Biochemist: This site on the bacterial S23 ribosomal protein is a largely helical surface where aromatic and aliphatic side chains lie among charged and polar ones. How does a 64-residue minibinder cover the greasy parts without leaving polar groups stripped of water and unpaired?

The target sequence is: MSLIKYHKDLIVYQKAFDSAMQIYFLSKSFPIEERYSLTDQIRRSSRSVCGNISEAWRKRRYEKLFINKLIDSEGEAAETQNWLDFSLACNYIDKEIYNELYLKYDEILAMLVKMSKDSGKWTFSNTQ

The starting binder is: MTFEEFAQFIKENYGLTEEEKEEVKASYLPTFEKYMSQGKETKAIFQSFKIALALLKKLGISPQ

Structural biologist: We can compare variants, each made by substitution in the best binder so far, which I call the template. All the structures and binding effects here come from computation, not measurement.

Biochemist: Is the binder improved by p.Lys43Arg with p.Phe46Trp, both in its third helix?

Structural biologist: The starting binder has no reliable placement on the target, so neither old residue has contacts I can assign. The pair appears not to help; predicted binding worsens. The variant cannot be placed either, leaving no structural explanation. The start remains the template.

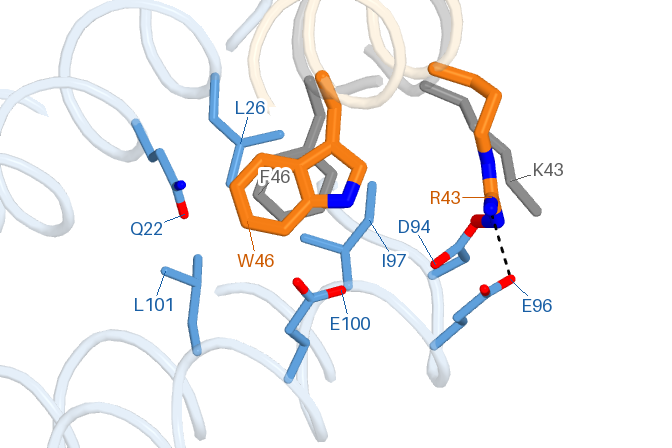
Binder substitutions p.Lys43Arg and p.Phe46Trp, with old side chains gray, new ones orange, and target residues including Leu26, Glu96, Ile97 and Leu101 blue. Each close-up shows one of several predicted models, with close polar atoms joined by dashes; the text follows the consensus of the predictions, so the two can differ.

Biochemist: Could p.Gln47Glu with p.Leu53Gln, in the same helix, give the binder a tighter hold?

Structural biologist: Yes, a far tighter predicted hold, and this becomes the template. There is now a credible pose, in which binder Gln53 rests against target Asp18 and hydrogen-bonds to its backbone and to target Gln22. Binder Glu47 sits near the like charge of target Glu100. The hydrogen bonds seem the likelier benefit, but neither substitution is tested alone.

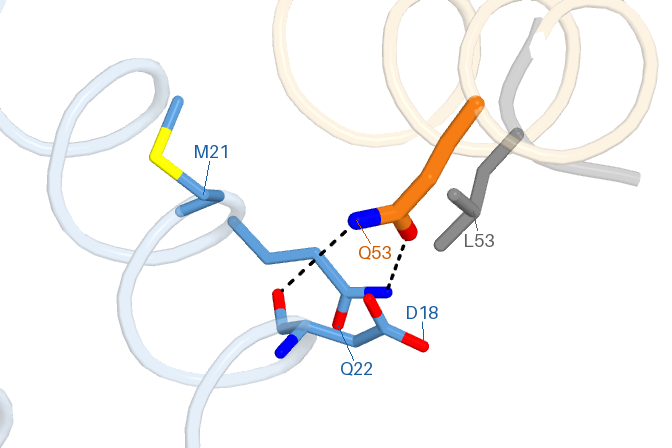
Binder p.Leu53Gln beside target Asp18, Met21 and Gln22.

Biochemist: How would you classify p.Phe46Glu with p.Phe49Met: affinity-enhancing, affinity-reducing or neutral?

Structural biologist: Both rings project from the binder's third helix, Phe46 onto target Leu26, Ile97, Glu100 and Leu101, and Phe49 onto target Met21, Gln22 and Phe25. The pair is predicted to be strongly affinity-reducing, and no dependable pose remains. A carboxylate probably suits that greasy, partly acidic patch poorly, though losing the second ring may also matter.

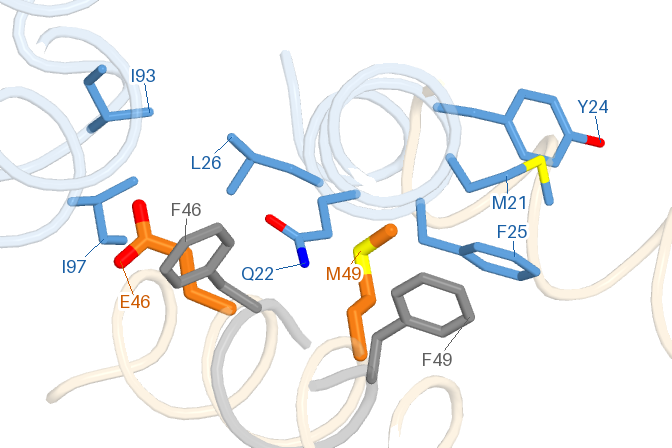
Binder p.Phe46Glu and p.Phe49Met, laid onto the template's pose, near target Met21, Phe25, Leu26 and Ile97.

Biochemist: Does p.Asn13Asp with p.Lys43Phe give the target a stronger partner than the template?

Structural biologist: Asn13, in the binder's first helix, leans on target Phe25, while binder Lys43 forms a salt bridge with target Glu96 and touches Ile97. The prediction is a much weaker partner, with no trustworthy placement. Phenylalanine cannot keep that salt bridge, which may contribute, but the aspartate could share the blame.

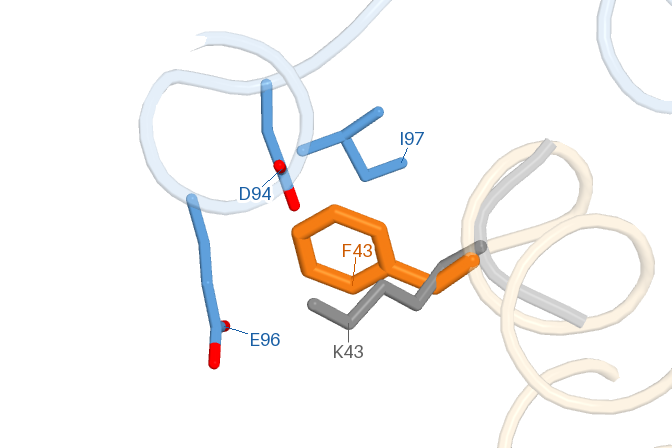
Binder p.Lys43Phe, laid onto the template's pose, with target Asp94, Glu96 and Ile97.

Biochemist: Phe9, in the binder's first helix, lies against target Lys28. Is p.Phe9Gln a gain-of-affinity substitution?

Structural biologist: Yes, predicted affinity improves greatly, making this the template. Gln9 keeps the contact with target Lys28 and adds a hydrogen bond, although binder Asn13 loses its packing against target Phe25. An amide can accept a hydrogen bond from lysine's charged tip, which probably makes it the better neighbour.

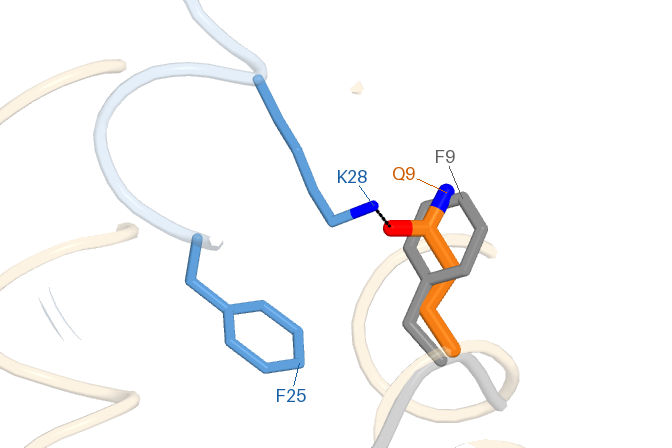
Binder p.Phe9Gln with target Phe25 and Lys28.

Biochemist: Lys57, in the binder's third helix, makes a salt bridge with target Asp18. Is the binder improved by p.Lys57Tyr?

Structural biologist: It appears not; computed binding worsens. The tyrosine finds no lasting contact with the target, so the likely cost is a charge pair given up for nothing in return.

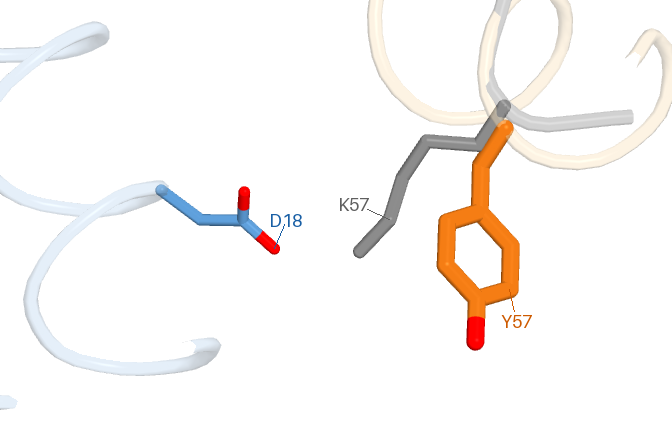
Binder p.Lys57Tyr with target Asp18.

Biochemist: Binder Gln9 touches and hydrogen-bonds to target Lys28. Could p.Gln9Asp tighten the hold?

Structural biologist: No, the modelled hold stays similar. Asp9 forms a salt bridge with target Lys28 and sits against both it and Phe25. Either polar partner seems to satisfy the lysine, perhaps because a salt bridge's extra attraction is offset by the cost of shedding water. The template keeps Gln9.

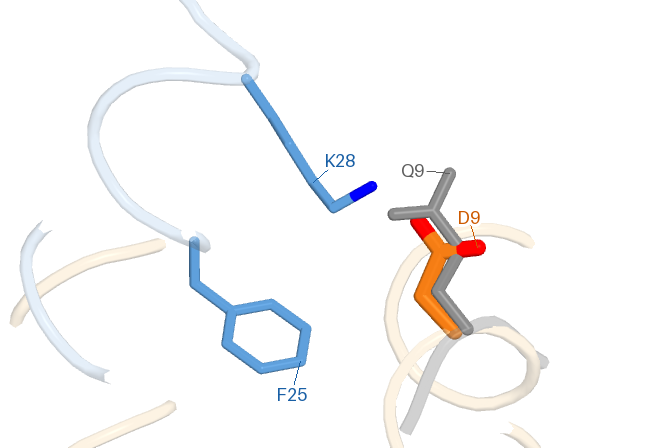
Binder p.Gln9Asp with target Phe25 and Lys28.

Biochemist: Lys50, in the binder's third helix, lies along target Gln22 and Glu100, pairing its charge with the latter. How would you classify p.Lys50Asn?

Structural biologist: Affinity-reducing, by prediction. Asn50 hydrogen-bonds to both target residues and still rests on Gln22, but the salt bridge and packing with Glu100 are gone. A short neutral amide apparently cannot replace lysine's combination of reach and charge here.

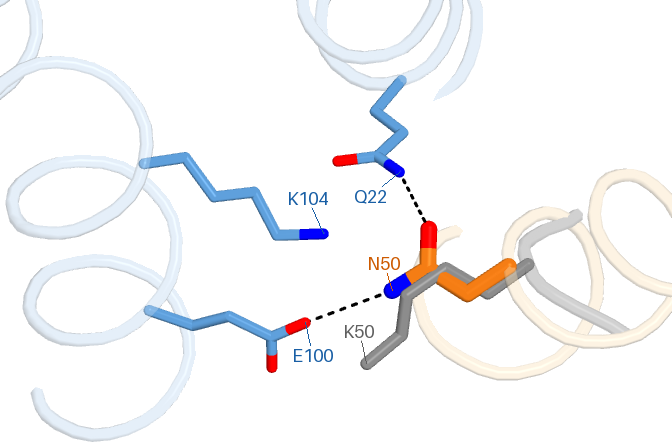
Binder p.Lys50Asn with target Gln22, Glu100 and Lys104.

Biochemist: Can you check whether p.Asn13Asp with p.Lys43Arg makes a stronger partner?

Structural biologist: In this template, binder Asn13 only grazes target Met21, Tyr24 and Phe25, while binder Lys43 bridges to target Asp94 and Glu96 and touches Ile97. The variant is expected to be a weaker partner. Asp13 skims target Tyr24 and Phe25, and Arg43 keeps the lysine's contacts while adding packing against target Glu96. These contacts do not explain the decline.

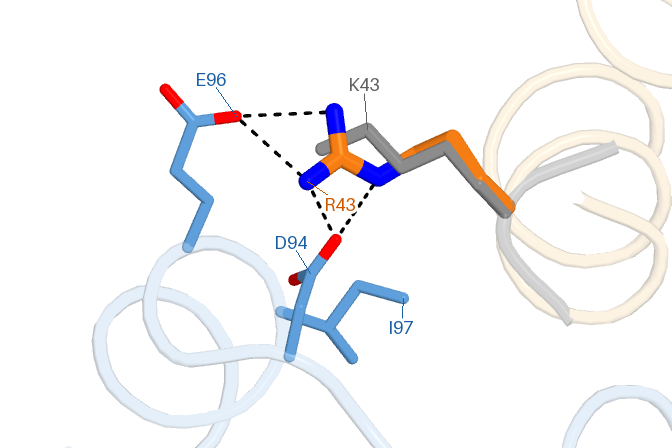
Binder p.Lys43Arg with target Asp94, Glu96 and Ile97.

Biochemist: Is p.Asn13Glu with p.Thr42Ala a gain-of-affinity pair?

Structural biologist: Binder Asn13 has just those glancing contacts, and Thr42, in the third helix, touches target Leu26 and hydrogen-bonds to Ser29. Yes, predicted affinity improves, and both substitutions enter the template. Glu13 hydrogen-bonds to target Tyr24 and lies against Tyr24 and Phe25. Ala42 only brushes target Leu26, Ser29, Tyr92 and Ile97, but binder Ile45 now meets target Ser29. Glutamate's reach may help, or alanine may let the helix settle closer; their shares are unresolved.

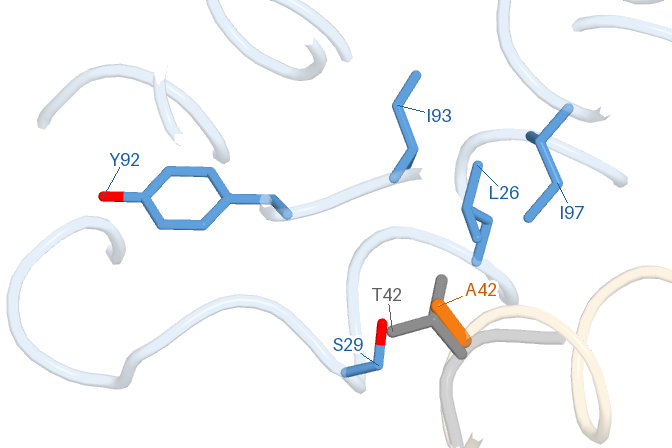
Binder p.Thr42Ala with target Leu26, Ser29, Tyr92, Ile93 and Ile97.

Biochemist: Binder Lys43 now pairs with target Glu96 and touches Ile97. Is the binder improved by p.Lys43Arg alone?

Structural biologist: It appears not; predicted binding hardly changes, so lysine stays. Arg43 forms salt bridges with target Asp94 and Glu96 and packs against Glu96 and Ile97, yet either cation seems sufficient. This points to p.Asn13Asp as the liability when the two come together, although the template differs.

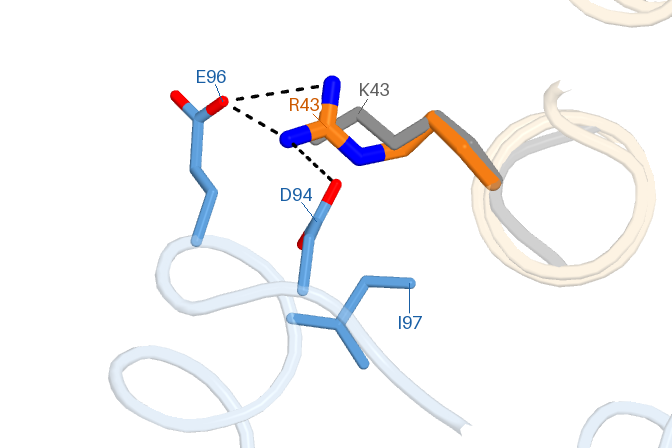
Binder p.Lys43Arg beside target Asp94, Glu96 and Ile97.

Biochemist: In the binder's first helix, Gln9 hydrogen-bonds to target Lys28 and Ile10 rests on target Phe25. Could p.Gln9Val with p.Ile10Met give a tighter hold?

Structural biologist: No, a far looser one is predicted. Val9 contacts target Phe25 and Lys28 without the hydrogen bond, and Met10 still meets that phenylalanine. Elsewhere, binder Lys50 loses its packing against target Gln22. The result fits a preference for a polar residue at binder position 9, but the methionine may contribute.

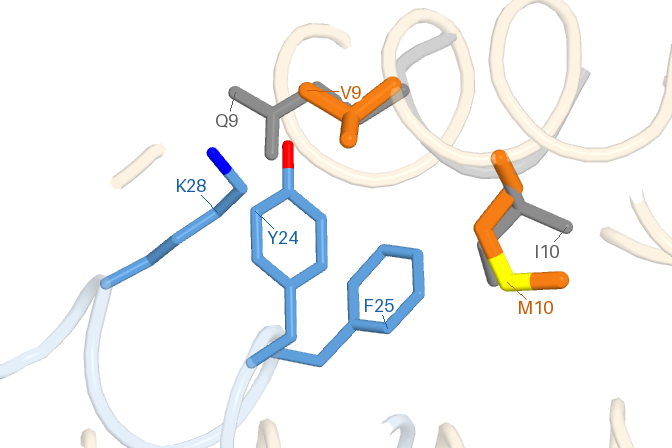
Binder p.Gln9Val and p.Ile10Met with target Tyr24, Phe25 and Lys28.

Biochemist: Take that same Gln9 along with Ile45, which sits in the binder's third helix against target Phe25 and Ser29. How would you classify p.Gln9Leu with p.Ile45Val?

Structural biologist: Strongly affinity-reducing in the predictions, with no convincing pose to inspect. Leucine cannot hydrogen-bond to target Lys28 through its side chain, and valine offers one carbon less for packing than isoleucine. Either could be responsible, or both.

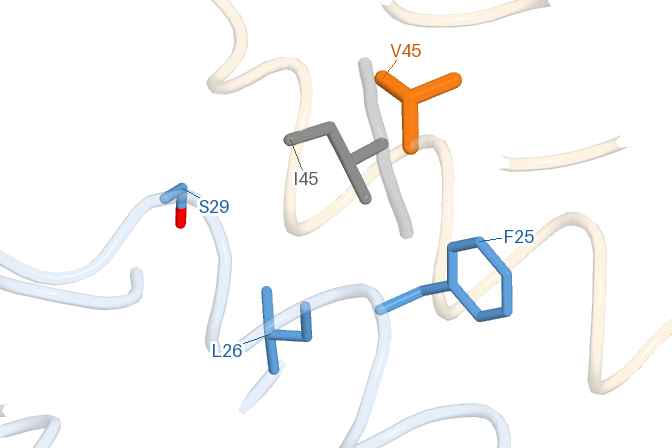
Binder p.Ile45Val, laid onto the template's pose, with target Phe25, Leu26 and Ser29.

Biochemist: Binder Phe46 nestles among target Leu26, Ile97, Glu100 and Leu101. Does p.Phe46Arg give the target a stronger partner?

Structural biologist: No, a much weaker one, as modelled. Arg46 gains a salt bridge with target Glu100 and still touches Ile97 and Leu101, but no longer Leu26. Binder Tyr14 picks up target Met21, while binder Lys43 loses its packing against target Ile97, and binder Lys50 against target Gln22 and Glu100. The new contacts seemingly cannot repay the loss of the ring and the packing around it.

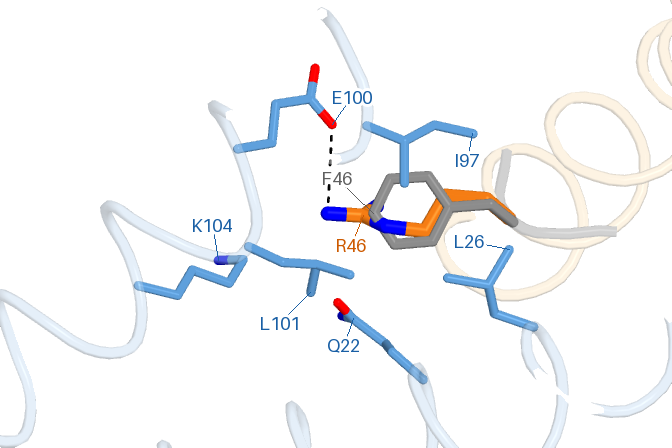
Binder p.Phe46Arg with target residues including Leu26, Ile97, Glu100 and Leu101.

Biochemist: Pro63, in a loop near the binder's C-terminus, lies on target Phe17 and Met21. Is p.Pro63Leu a gain-of-affinity substitution?

Structural biologist: No, it sharply reduces predicted affinity. Leucine touches the same two target residues, so the contacts offer no explanation. Proline's ring may hold the loop in a useful shape, but that is conjecture.

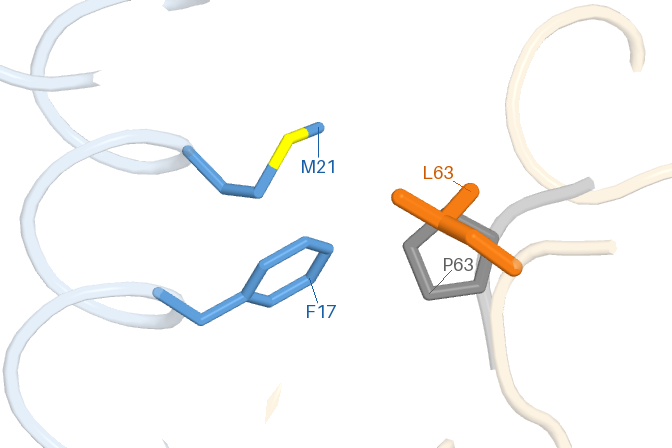
Binder p.Pro63Leu with target Phe17 and Met21.

Biochemist: Glu22, in the binder's second helix, has no persistent contact with the target. Is the binder improved by p.Glu22Gln?

Structural biologist: It appears not; computed binding is about the same, and the template stands. The glutamine does not engage the target either, which is presumably why removing the charge matters little.

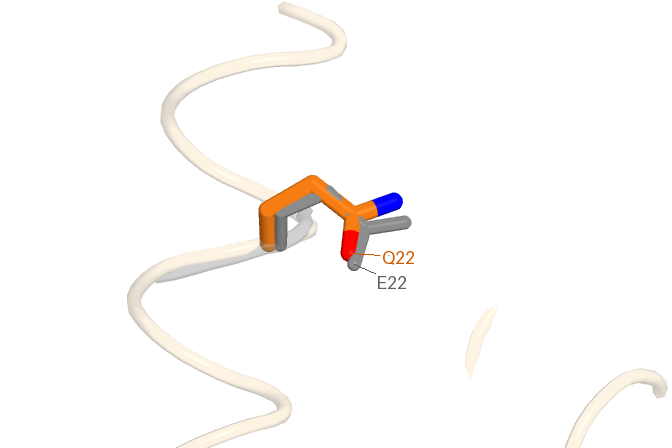
Binder p.Glu22Gln, with no target residue near enough to draw.

Biochemist: Which variant ranks best overall?

Structural biologist: The one carrying p.Phe9Gln, p.Asn13Glu, p.Thr42Ala, p.Gln47Glu and p.Leu53Gln. It is predicted to bind far better than the start, with a confidently modelled interface.

Its sequence is: MTFEEFAQQIKEEYGLTEEEKEEVKASYLPTFEKYMSQGKEAKAIFESFKIAQALLKKLGISPQ

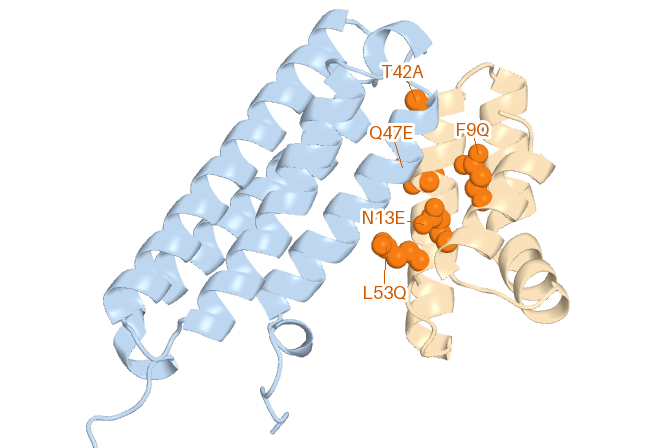
The whole final complex, with the target pale blue, the binder pale orange, and side chains that differ from the start as orange spheres.

Biochemist: So what does this target want from a binder?

Structural biologist: The predictions favor a hydrophobic centre edged with matched polar groups. In the centre, binder Phe46 covers target Leu26, Ile97 and Leu101, while binder Phe6, Ile10, Ile45 and Phe49 gather around target Phe25. Proline is preferred to leucine at binder position 63, against target Phe17 and Met21.

Around the edge, they favor glutamine or aspartate at binder position 9 for target Lys28, and positive charges facing the target's acids: binder Lys57 for Asp18, binder Lys50 for Glu100, and lysine or arginine at binder position 43 for Glu96. Binder Gln53 hydrogen-bonds to target Asp18 and Gln22, and binder Glu13 to target Tyr24, though their predicted gains are seen only alongside binder Glu47 and Ala42, respectively.

They disfavor a charged residue in place of binder Phe46, a hydrophobic side chain at position 9, and trading the lysines' salt bridges for neutral residues, though some of that evidence comes from paired substitutions. An extra salt bridge is no guarantee either: at binder positions 9 and 43 it leaves predicted binding similar, and at 46 it comes with a large loss.